# Nanobody variants against a YbaB/EbfC family protein

The surface covered by the nanobody combines an exposed strand with neighbouring helices that carry both hydrophobic and charged side chains. It belongs to a YbaB/EbfC family nucleoid-associated protein from Micromonosporaceae. All structures and binding outcomes described here are computer predictions, not measurements.

Target sequence: MTENPLEELHKAYQQQRSLLAELRTQITDITVTAVSTRKEVSVTVNNTGVITDIKFLGSGYKRHNAKELSALVMQTIGEAKGKAQELSAELLAPFLPPGMDARRLMSGTVDVDAIAPPDGPRMPQAVREQLYR

Starting nanobody sequence: DVQLVESGGGLVQAGGSLRLSCAASGFTFSSYNMYWGRQAPGKGREWVSFISGDGNVTAYASSVKGRFTISRDNAKNTLYLQMNNLKPEDTALYYCAKIGGPSSGSPDSWGQGTQVTVSS

This is the structural model for those sequences.
Amino acid sequence: MTENPLEELHKAYQQQRSLLAELRTQITDITVTAVSTRKEVSVTVNNTGVITDIKFLGSGYKRHNAKELSALVMQTIGEAKGKAQELSAELLAPFLPPGMDARRLMSGTVDVDAIAPPDGPRMPQAVREQLYR
Amino acid sequence: DVQLVESGGGLVQAGGSLRLSCAASGFTFSSYNMYWGRQAPGKGREWVSFISGDGNVTAYASSVKGRFTISRDNAKNTLYLQMNNLKPEDTALYYCAKIGGPSSGSPDSWGQGTQVTVSS
Repeated sequence: MTENPLEELHKAYQQQRSLLAELRTQITDITVTAVSTRKEVSVTVNNTGVITDIKFLGSGYKRHNAKELSALVMQTIGEAKGKAQELSAELLAPFLPPGMDARRLMSGTVDVDAIAPPDGPRMPQAVREQLYR
Repeated sequence: DVQLVESGGGLVQAGGSLRLSCAASGFTFSSYNMYWGRQAPGKGREWVSFISGDGNVTAYASSVKGRFTISRDNAKNTLYLQMNNLKPEDTALYYCAKIGGPSSGSPDSWGQGTQVTVSS
């Protein structure tokens, strides 16, 4: 009646690895753009905070001296990096194992196997019931 | 109660456009970050796009960057997703989500979703 138990376990393991790889891809594909409050500067970063683009919008940037413009760019970079970190942490948080092994973390291997549950962000049942009461 | 109601889905040919809306109620809309997610049959849930409460920070998955634009109208308590140059791979149930309070960072509410189907 049942399939080979060892084959079923292997299949489930491979499905888990596939879902973990998809999650990692989504995290590494994050692109975040921040625009300064006066919409003079735009900065884009990837999921690790590496800057991939800086744009000056319109002509308002011309009202700044070099020191002021540098500060505005640095502020906008900080905002973009901060939000990239927040969003990455949000995507990972439901999937971090309790008591994550510090040695894995220190070895520089934050890989899919170490951090990855199969599903995207989860809604706990209690939260769902609160929303629909 | 927090409610999020998506609309604007439908059937569209590849290369076409749709604009999704998410009507929000039951919370101070402008105080919360929002995002769009999607789920296609046979795939896990996929994060699509994010926008901060004031609209000054946006983020996109690489698969949609350049084709989709997230926006919000805080006076109307409405979140939008403009989807251009649609592809069959974009076929999915699209849902909006409210990110929890400033210290949470995690989604705490989402809608039922609106179906988008892109034909070849």

Numbering is sequential along each chain, and residues belong to the binder unless marked as the target's. In the starting design, Asn56 and Thr58 of CDR2 and framework Tyr60 pair backbone to backbone with target Val35, Thr33 and Thr31, respectively. Framework Trp47 lies against target Ile30, Leu87 and Leu91. Each round is compared with the parent sequence, meaning the best design up to that point.

## Round 1: Tyr35→Ser + Val57→Gln

Computed against the parent sequence, Tyr35→Ser + Val57→Gln is negative for binding. Tyr35 in CDR1 has no stable target contact, whereas Val57 in CDR2 rests on target Ala34 and Lys83. The variant cannot be placed reliably and is dropped. A longer, polar glutamine may fit poorly, but either mutation could be responsible.

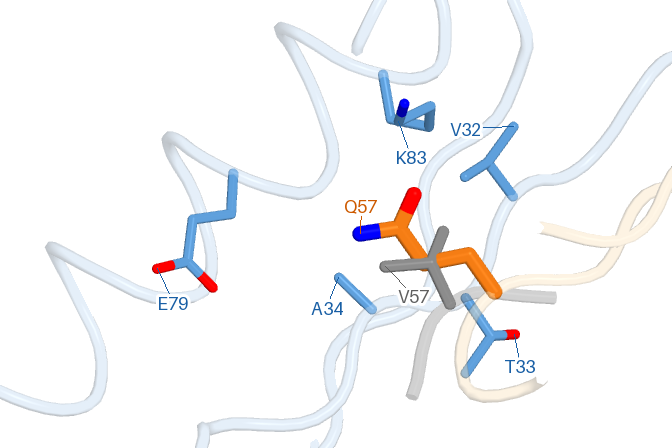
Val57→Gln beside target Val32, Thr33, Ala34, Glu79 and Lys83, with the old side chain gray, the new one orange and target residues blue. Throughout, dashed lines are the polar contacts of just the one model drawn; the text goes by what most predictions agree on, which may be fewer bonds.

## Round 2: Gly105→Leu

The Gly105→Leu variant is predicted to engage the target about as strongly as the parent sequence. This CDR3 glycine only grazes target Glu90, while leucine packs against it. Hydrophobic contact with a charged residue may offer little, and glycine stays.

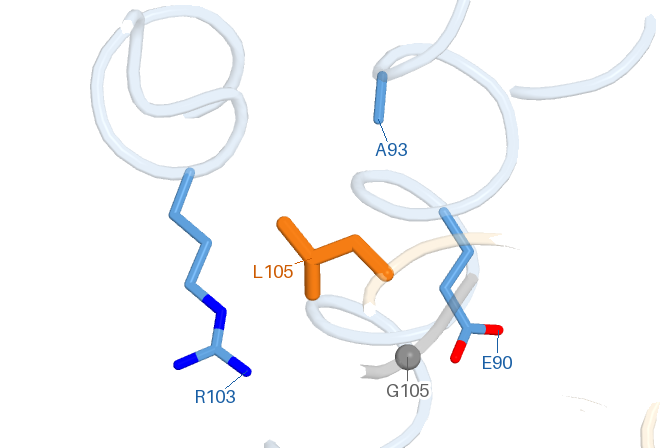
Gly105→Leu near target Glu90, Ala93 and Arg103, with the old binder overlaid on the new pose.

## Round 3: Val57→Met

As a result of Val57→Met, predicted affinity decreases. Valine's fit against target Ala34 and Lys83 gives way to an uncertain binding arrangement. Since methionine is also hydrophobic, the site appears to select for compact shape, and valine is retained.

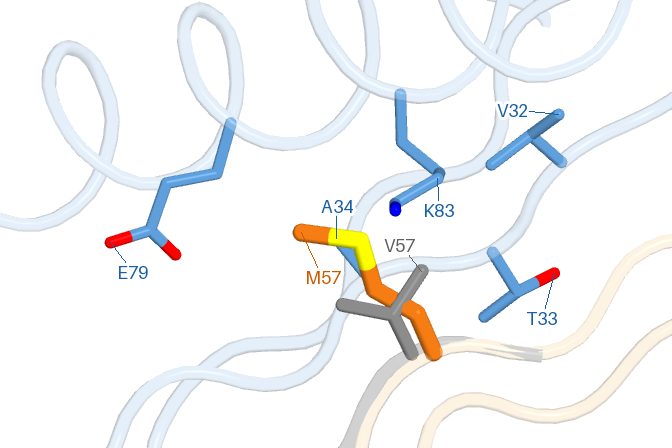
Val57→Met beside target Val32, Thr33, Ala34, Glu79 and Lys83.

## Round 4: Asn56→Tyr + Ala59→Tyr + Ser106→His

On a quick reading, Asn56→Tyr + Ala59→Tyr + Ser106→His seems to hurt predicted binding. In the parent, Asn56 hydrogen-bonds to target Val35 and Lys39, Ala59 sits on target Val32, and CDR3 Ser106 brushes target Glu90 and Ala93. No dependable complex emerges, and the set is discarded. The tyrosines may crowd the paired strands, although their effects are not isolated.

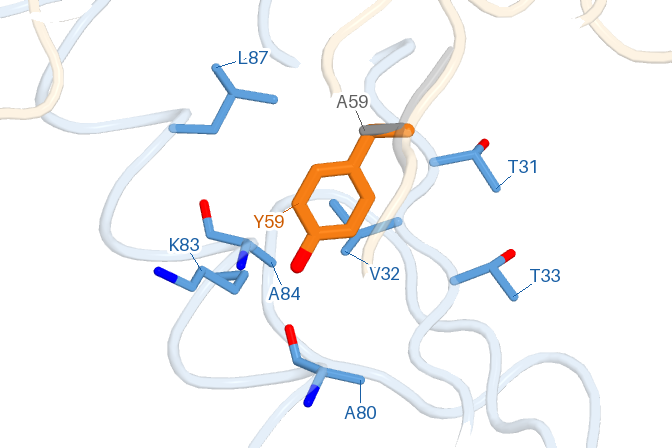
Ala59→Tyr, overlaid on the earlier pose, near target Val32, Ala80, Lys83, Ala84 and Leu87.

## Round 5: Asn33→Ile + Val57→Leu + Asp108→Thr

Modelling Asn33→Ile + Val57→Leu + Asp108→Thr gives impaired binding, so the parent stands. Beforehand, CDR1 Asn33 lightly touches target Lys83, and CDR3 Asp108 has no persistent partner. Leucine may be too large for valine's place beside target Ala34, but the variant's position is too uncertain to tell.

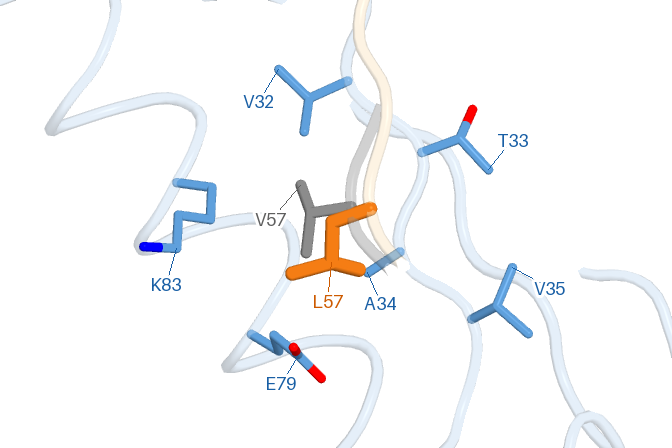
Val57→Leu, overlaid on the earlier pose, near target Ala34, Val35, Glu79 and Lys83.

## Round 6: Thr58→Ser + Ser106→Phe

The computed effect of Thr58→Ser + Ser106→Phe is negative for binding, and neither is kept. The variant lacks a trustworthy pose. Serine could in principle preserve the backbone bond to target Thr33, but favors strand geometry less than threonine does. Alternatively, phenylalanine may be too bulky where Ser106 skims target Glu90 and Ala93.

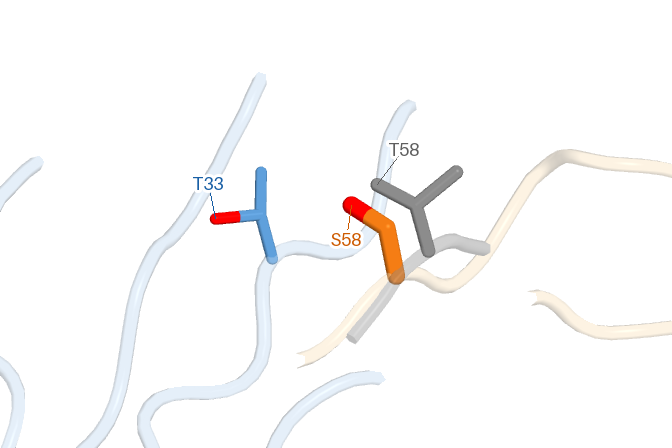
Thr58→Ser opposite target Thr33.

## Round 7: Ser106→Ala + Asp108→Pro

The Ser106→Ala + Asp108→Pro variant is predicted to engage the target far more strongly and becomes the parent sequence. Neither new CDR3 residue holds a steady contact, and Ser106's light touch on target Glu90 and Ala93 disappears. Instead the binder shifts: Asn33 gains a hydrogen bond to target Glu86, and Ser52 settles against target Lys83. Glu46 leaves target Gln26, and Tyr60 loses its bond to target Thr31.

The benefit therefore seems indirect. Proline may restrain the loop, or removing aspartate may ease repulsion from the target's glutamates, but alanine's share cannot be separated.

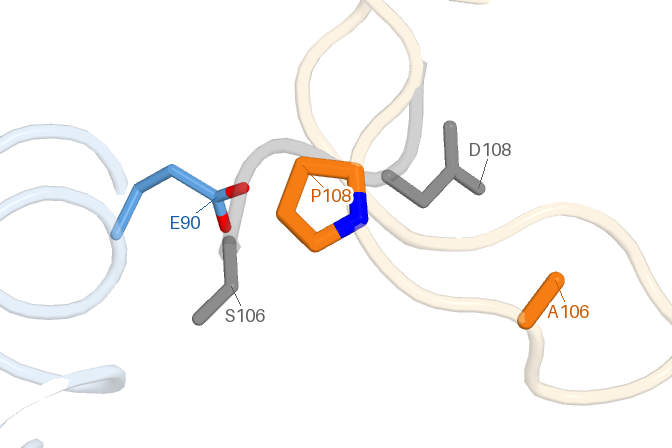
Ser106→Ala + Asp108→Pro with target Glu90, the old binder overlaid on the new pose.

## Round 8: Ser52→Ile + Ile99→Val + Gly100→Pro

With Ser52→Ile + Ile99→Val + Gly100→Pro, predicted affinity falls sharply. The parent sets CDR2 Ser52 against target Lys83 and CDR3 Ile99 against target Glu90, which Gly100 just reaches. The variant finds no convincing placement and is set aside. Added bulk at position 52 or a rigid backbone at position 100 could be the cause.

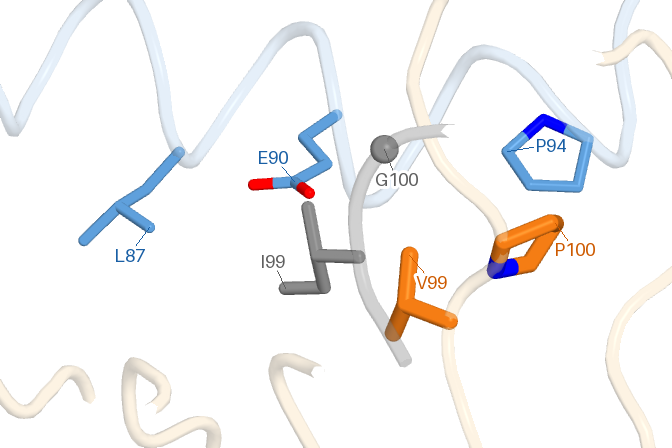
Ile99→Val + Gly100→Pro near target Leu87, Glu90 and Pro94.

## Round 9: Phe50→Ile + Thr58→Ser + Ile99→Lys

At first look, Phe50→Ile + Thr58→Ser + Ile99→Lys seems to hurt predicted binding badly. In CDR2, Ile50 keeps phenylalanine's contact with target Leu87 but not target Lys83, and Ser58 still pairs with target Thr33. Lys99 retains the packing on target Glu90 and adds a hydrogen bond to its backbone.

As the binder shifts, Val57 reaches target Leu87, but Asn33 loses target Glu86 and Trp47 no longer packs against target Gln26 and Leu87. These losses plausibly outweigh the gains, and the parent is unchanged.

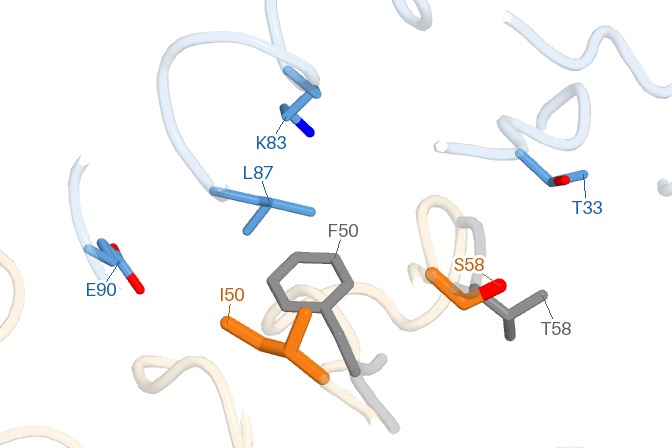
Phe50→Ile + Thr58→Ser with target Thr33, Lys83, Leu87 and Glu90.

## Round 10: Ser52→Leu + Val57→Ile

For Ser52→Leu + Val57→Ile, the model indicates greatly impaired binding. Both original residues lean on target Lys83, with Val57 also on target Ala34, so enlarging them may overfill that space. No reliable structure is available to confirm this, and the pair is dropped.

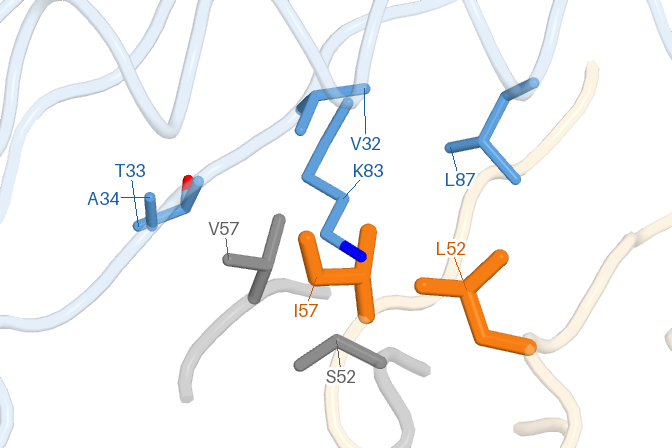
Ser52→Leu + Val57→Ile near target Val32, Thr33, Ala34, Lys83 and Leu87.

## Round 11: Ser52→Met + Thr58→Pro + Gly100→Ile

Computed against the parent sequence, Ser52→Met + Thr58→Pro + Gly100→Ile is strongly negative for binding and is not kept. Its pose is unresolved. Proline lacks an amide hydrogen and may disrupt pairing with target Thr33, while the other mutations add bulk where the parent meets target Lys83 and Glu90.

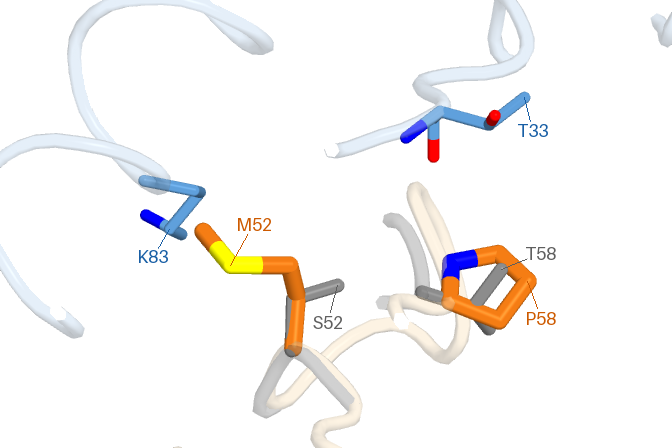
Ser52→Met + Thr58→Pro, overlaid on the earlier pose, with target Thr33 and Lys83.

## Round 12: Pro108→Ile

The Pro108→Ile variant is predicted to engage the target more strongly and is carried forward. Where proline has no lasting contact, isoleucine reaches target Pro94 and Phe95, a hydrophobic pairing that probably explains the gain. Elsewhere, Tyr35 meets target Leu91 and Val57 meets target Glu79, although Asp54 approaches that same negative charge and Trp47 loses target Leu87.

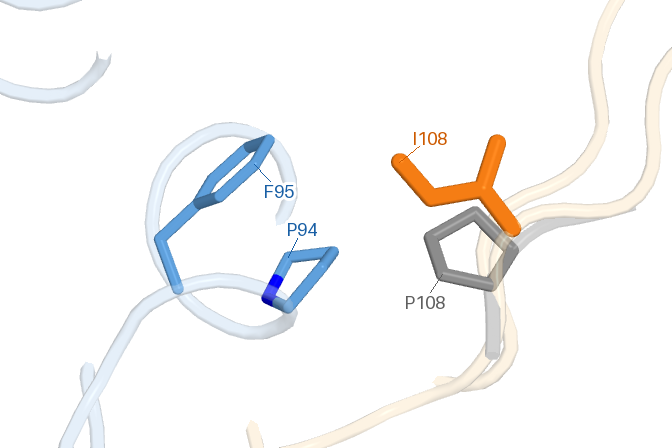
Pro108→Ile with target Pro94 and Phe95, the old binder overlaid on the new pose.

## Round 13: Val57→Ile + Ala106→Ser

As a result of Val57→Ile + Ala106→Ser, predicted affinity drops steeply, and the parent stands. Ile57 keeps target Ala34 and Lys83 but loses target Glu79, while serine, like alanine, only grazes target Ala93 and Pro94. Ser52 parts from target Lys83, and Asp54 withdraws from target Glu79. These modest changes do not explain so large a loss.

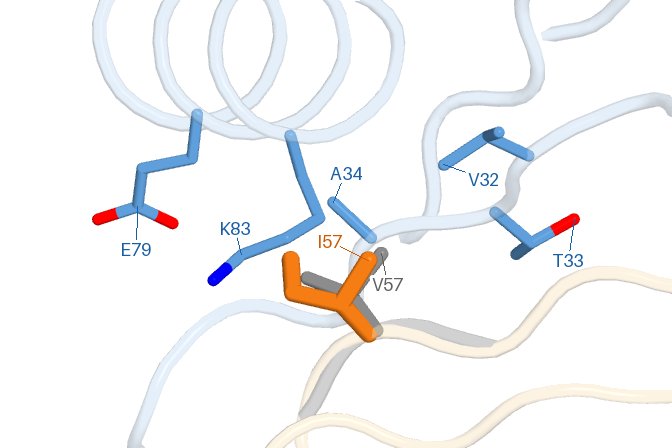
Val57→Ile beside target Val32, Thr33, Ala34, Glu79 and Lys83.

## Round 14: Val57→Lys

On a quick pass, Val57→Lys seems to hurt predicted binding severely. Valine nestles among target Ala34, Glu79 and Lys83, whereas the lysine variant cannot be positioned with confidence. A long, charged side chain probably fits poorly despite the nearby glutamate, and valine remains.

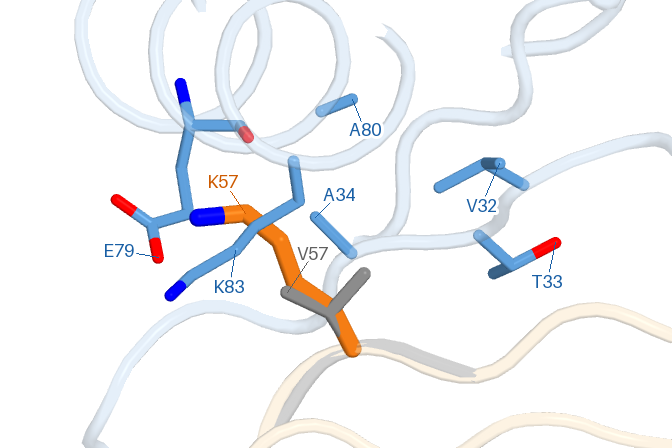
Val57→Lys, overlaid on the earlier pose, near target Ala34, Glu79, Ala80 and Lys83.

## Round 15: Ile99→Gly + Pro107→Gly + Ile108→Pro

Modelling Ile99→Gly + Pro107→Gly + Ile108→Pro gives improved binding, and the set is adopted. Position 99 exchanges packing on target Glu90, Leu91 and Pro94 for a faint touch on target Glu90. Position 107, previously without a stable partner, brushes target Glu90, Ala93 and Pro94. Position 108 moves from target Pro94 and Phe95 to target Glu90.

In the shifted pose, Tyr35 packs against target Glu90, Trp47 regains target Leu87, and Asn33 trades a hydrogen bond with target Glu90 for one with target Lys83. Asp54 and Val57 both leave target Glu79. A less bulky, more flexible CDR3 may let the remaining interface seat better, though no single mutation can be credited.

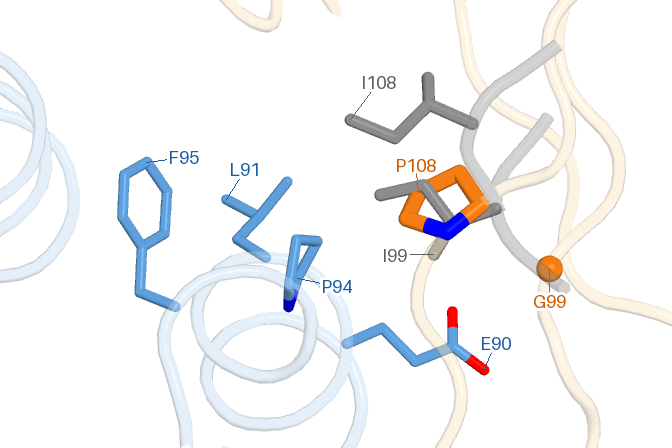
Ile99→Gly + Ile108→Pro near target Glu90, Leu91, Pro94 and Phe95.

## The resulting design: Ile99→Gly + Ser106→Ala + Pro107→Gly + Asp108→Pro

The round 15 variant ranks highest overall, with predicted binding far better than that of the start.

Final sequence: DVQLVESGGGLVQAGGSLRLSCAASGFTFSSYNMYWGRQAPGKGREWVSFISGDGNVTAYASSVKGRFTISRDNAKNTLYLQMNNLKPEDTALYYCAKGGGPSSGAGPSWGQGTQVTVSS

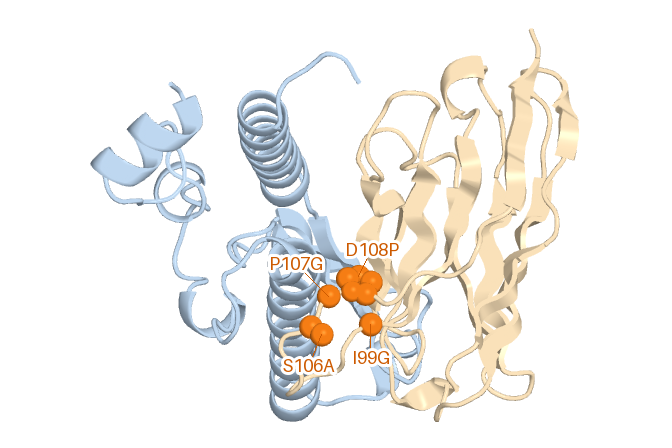
The final complex, with the target pale blue, the binder pale orange and side chains that differ from the start as orange spheres.

## What the target asks of a binder

The predictions favor a CDR2 that pairs with the target strand, joining the backbones of Asn56 and Thr58 to target Val35 and Thr33. Compact side chains accompany this pairing: Ala59 on target Val32, Ser52 on target Lys83, and Val57 on target Ala34 and Lys83. Aromatic Tyr35, Trp47 and Phe50 cover the patch around target Leu87 and Leu91, while polar Asn33 hydrogen-bonds to target Lys83 and Glu86, and Lys65 to target Thr31.

In CDR3, the favored combination is small residues with Pro108. The backbones of Gly100 and Gly101 bond to target Glu90, and that of Pro102 to target Arg103. Position 108 appears to depend on context, since isoleucine outranks proline when Ile99 and Pro107 are present.

The predictions argue against enlarging Val57, most directly with methionine or lysine. They also disfavor enlarging Ser52 or replacing Thr58, although that evidence comes only from combined mutations.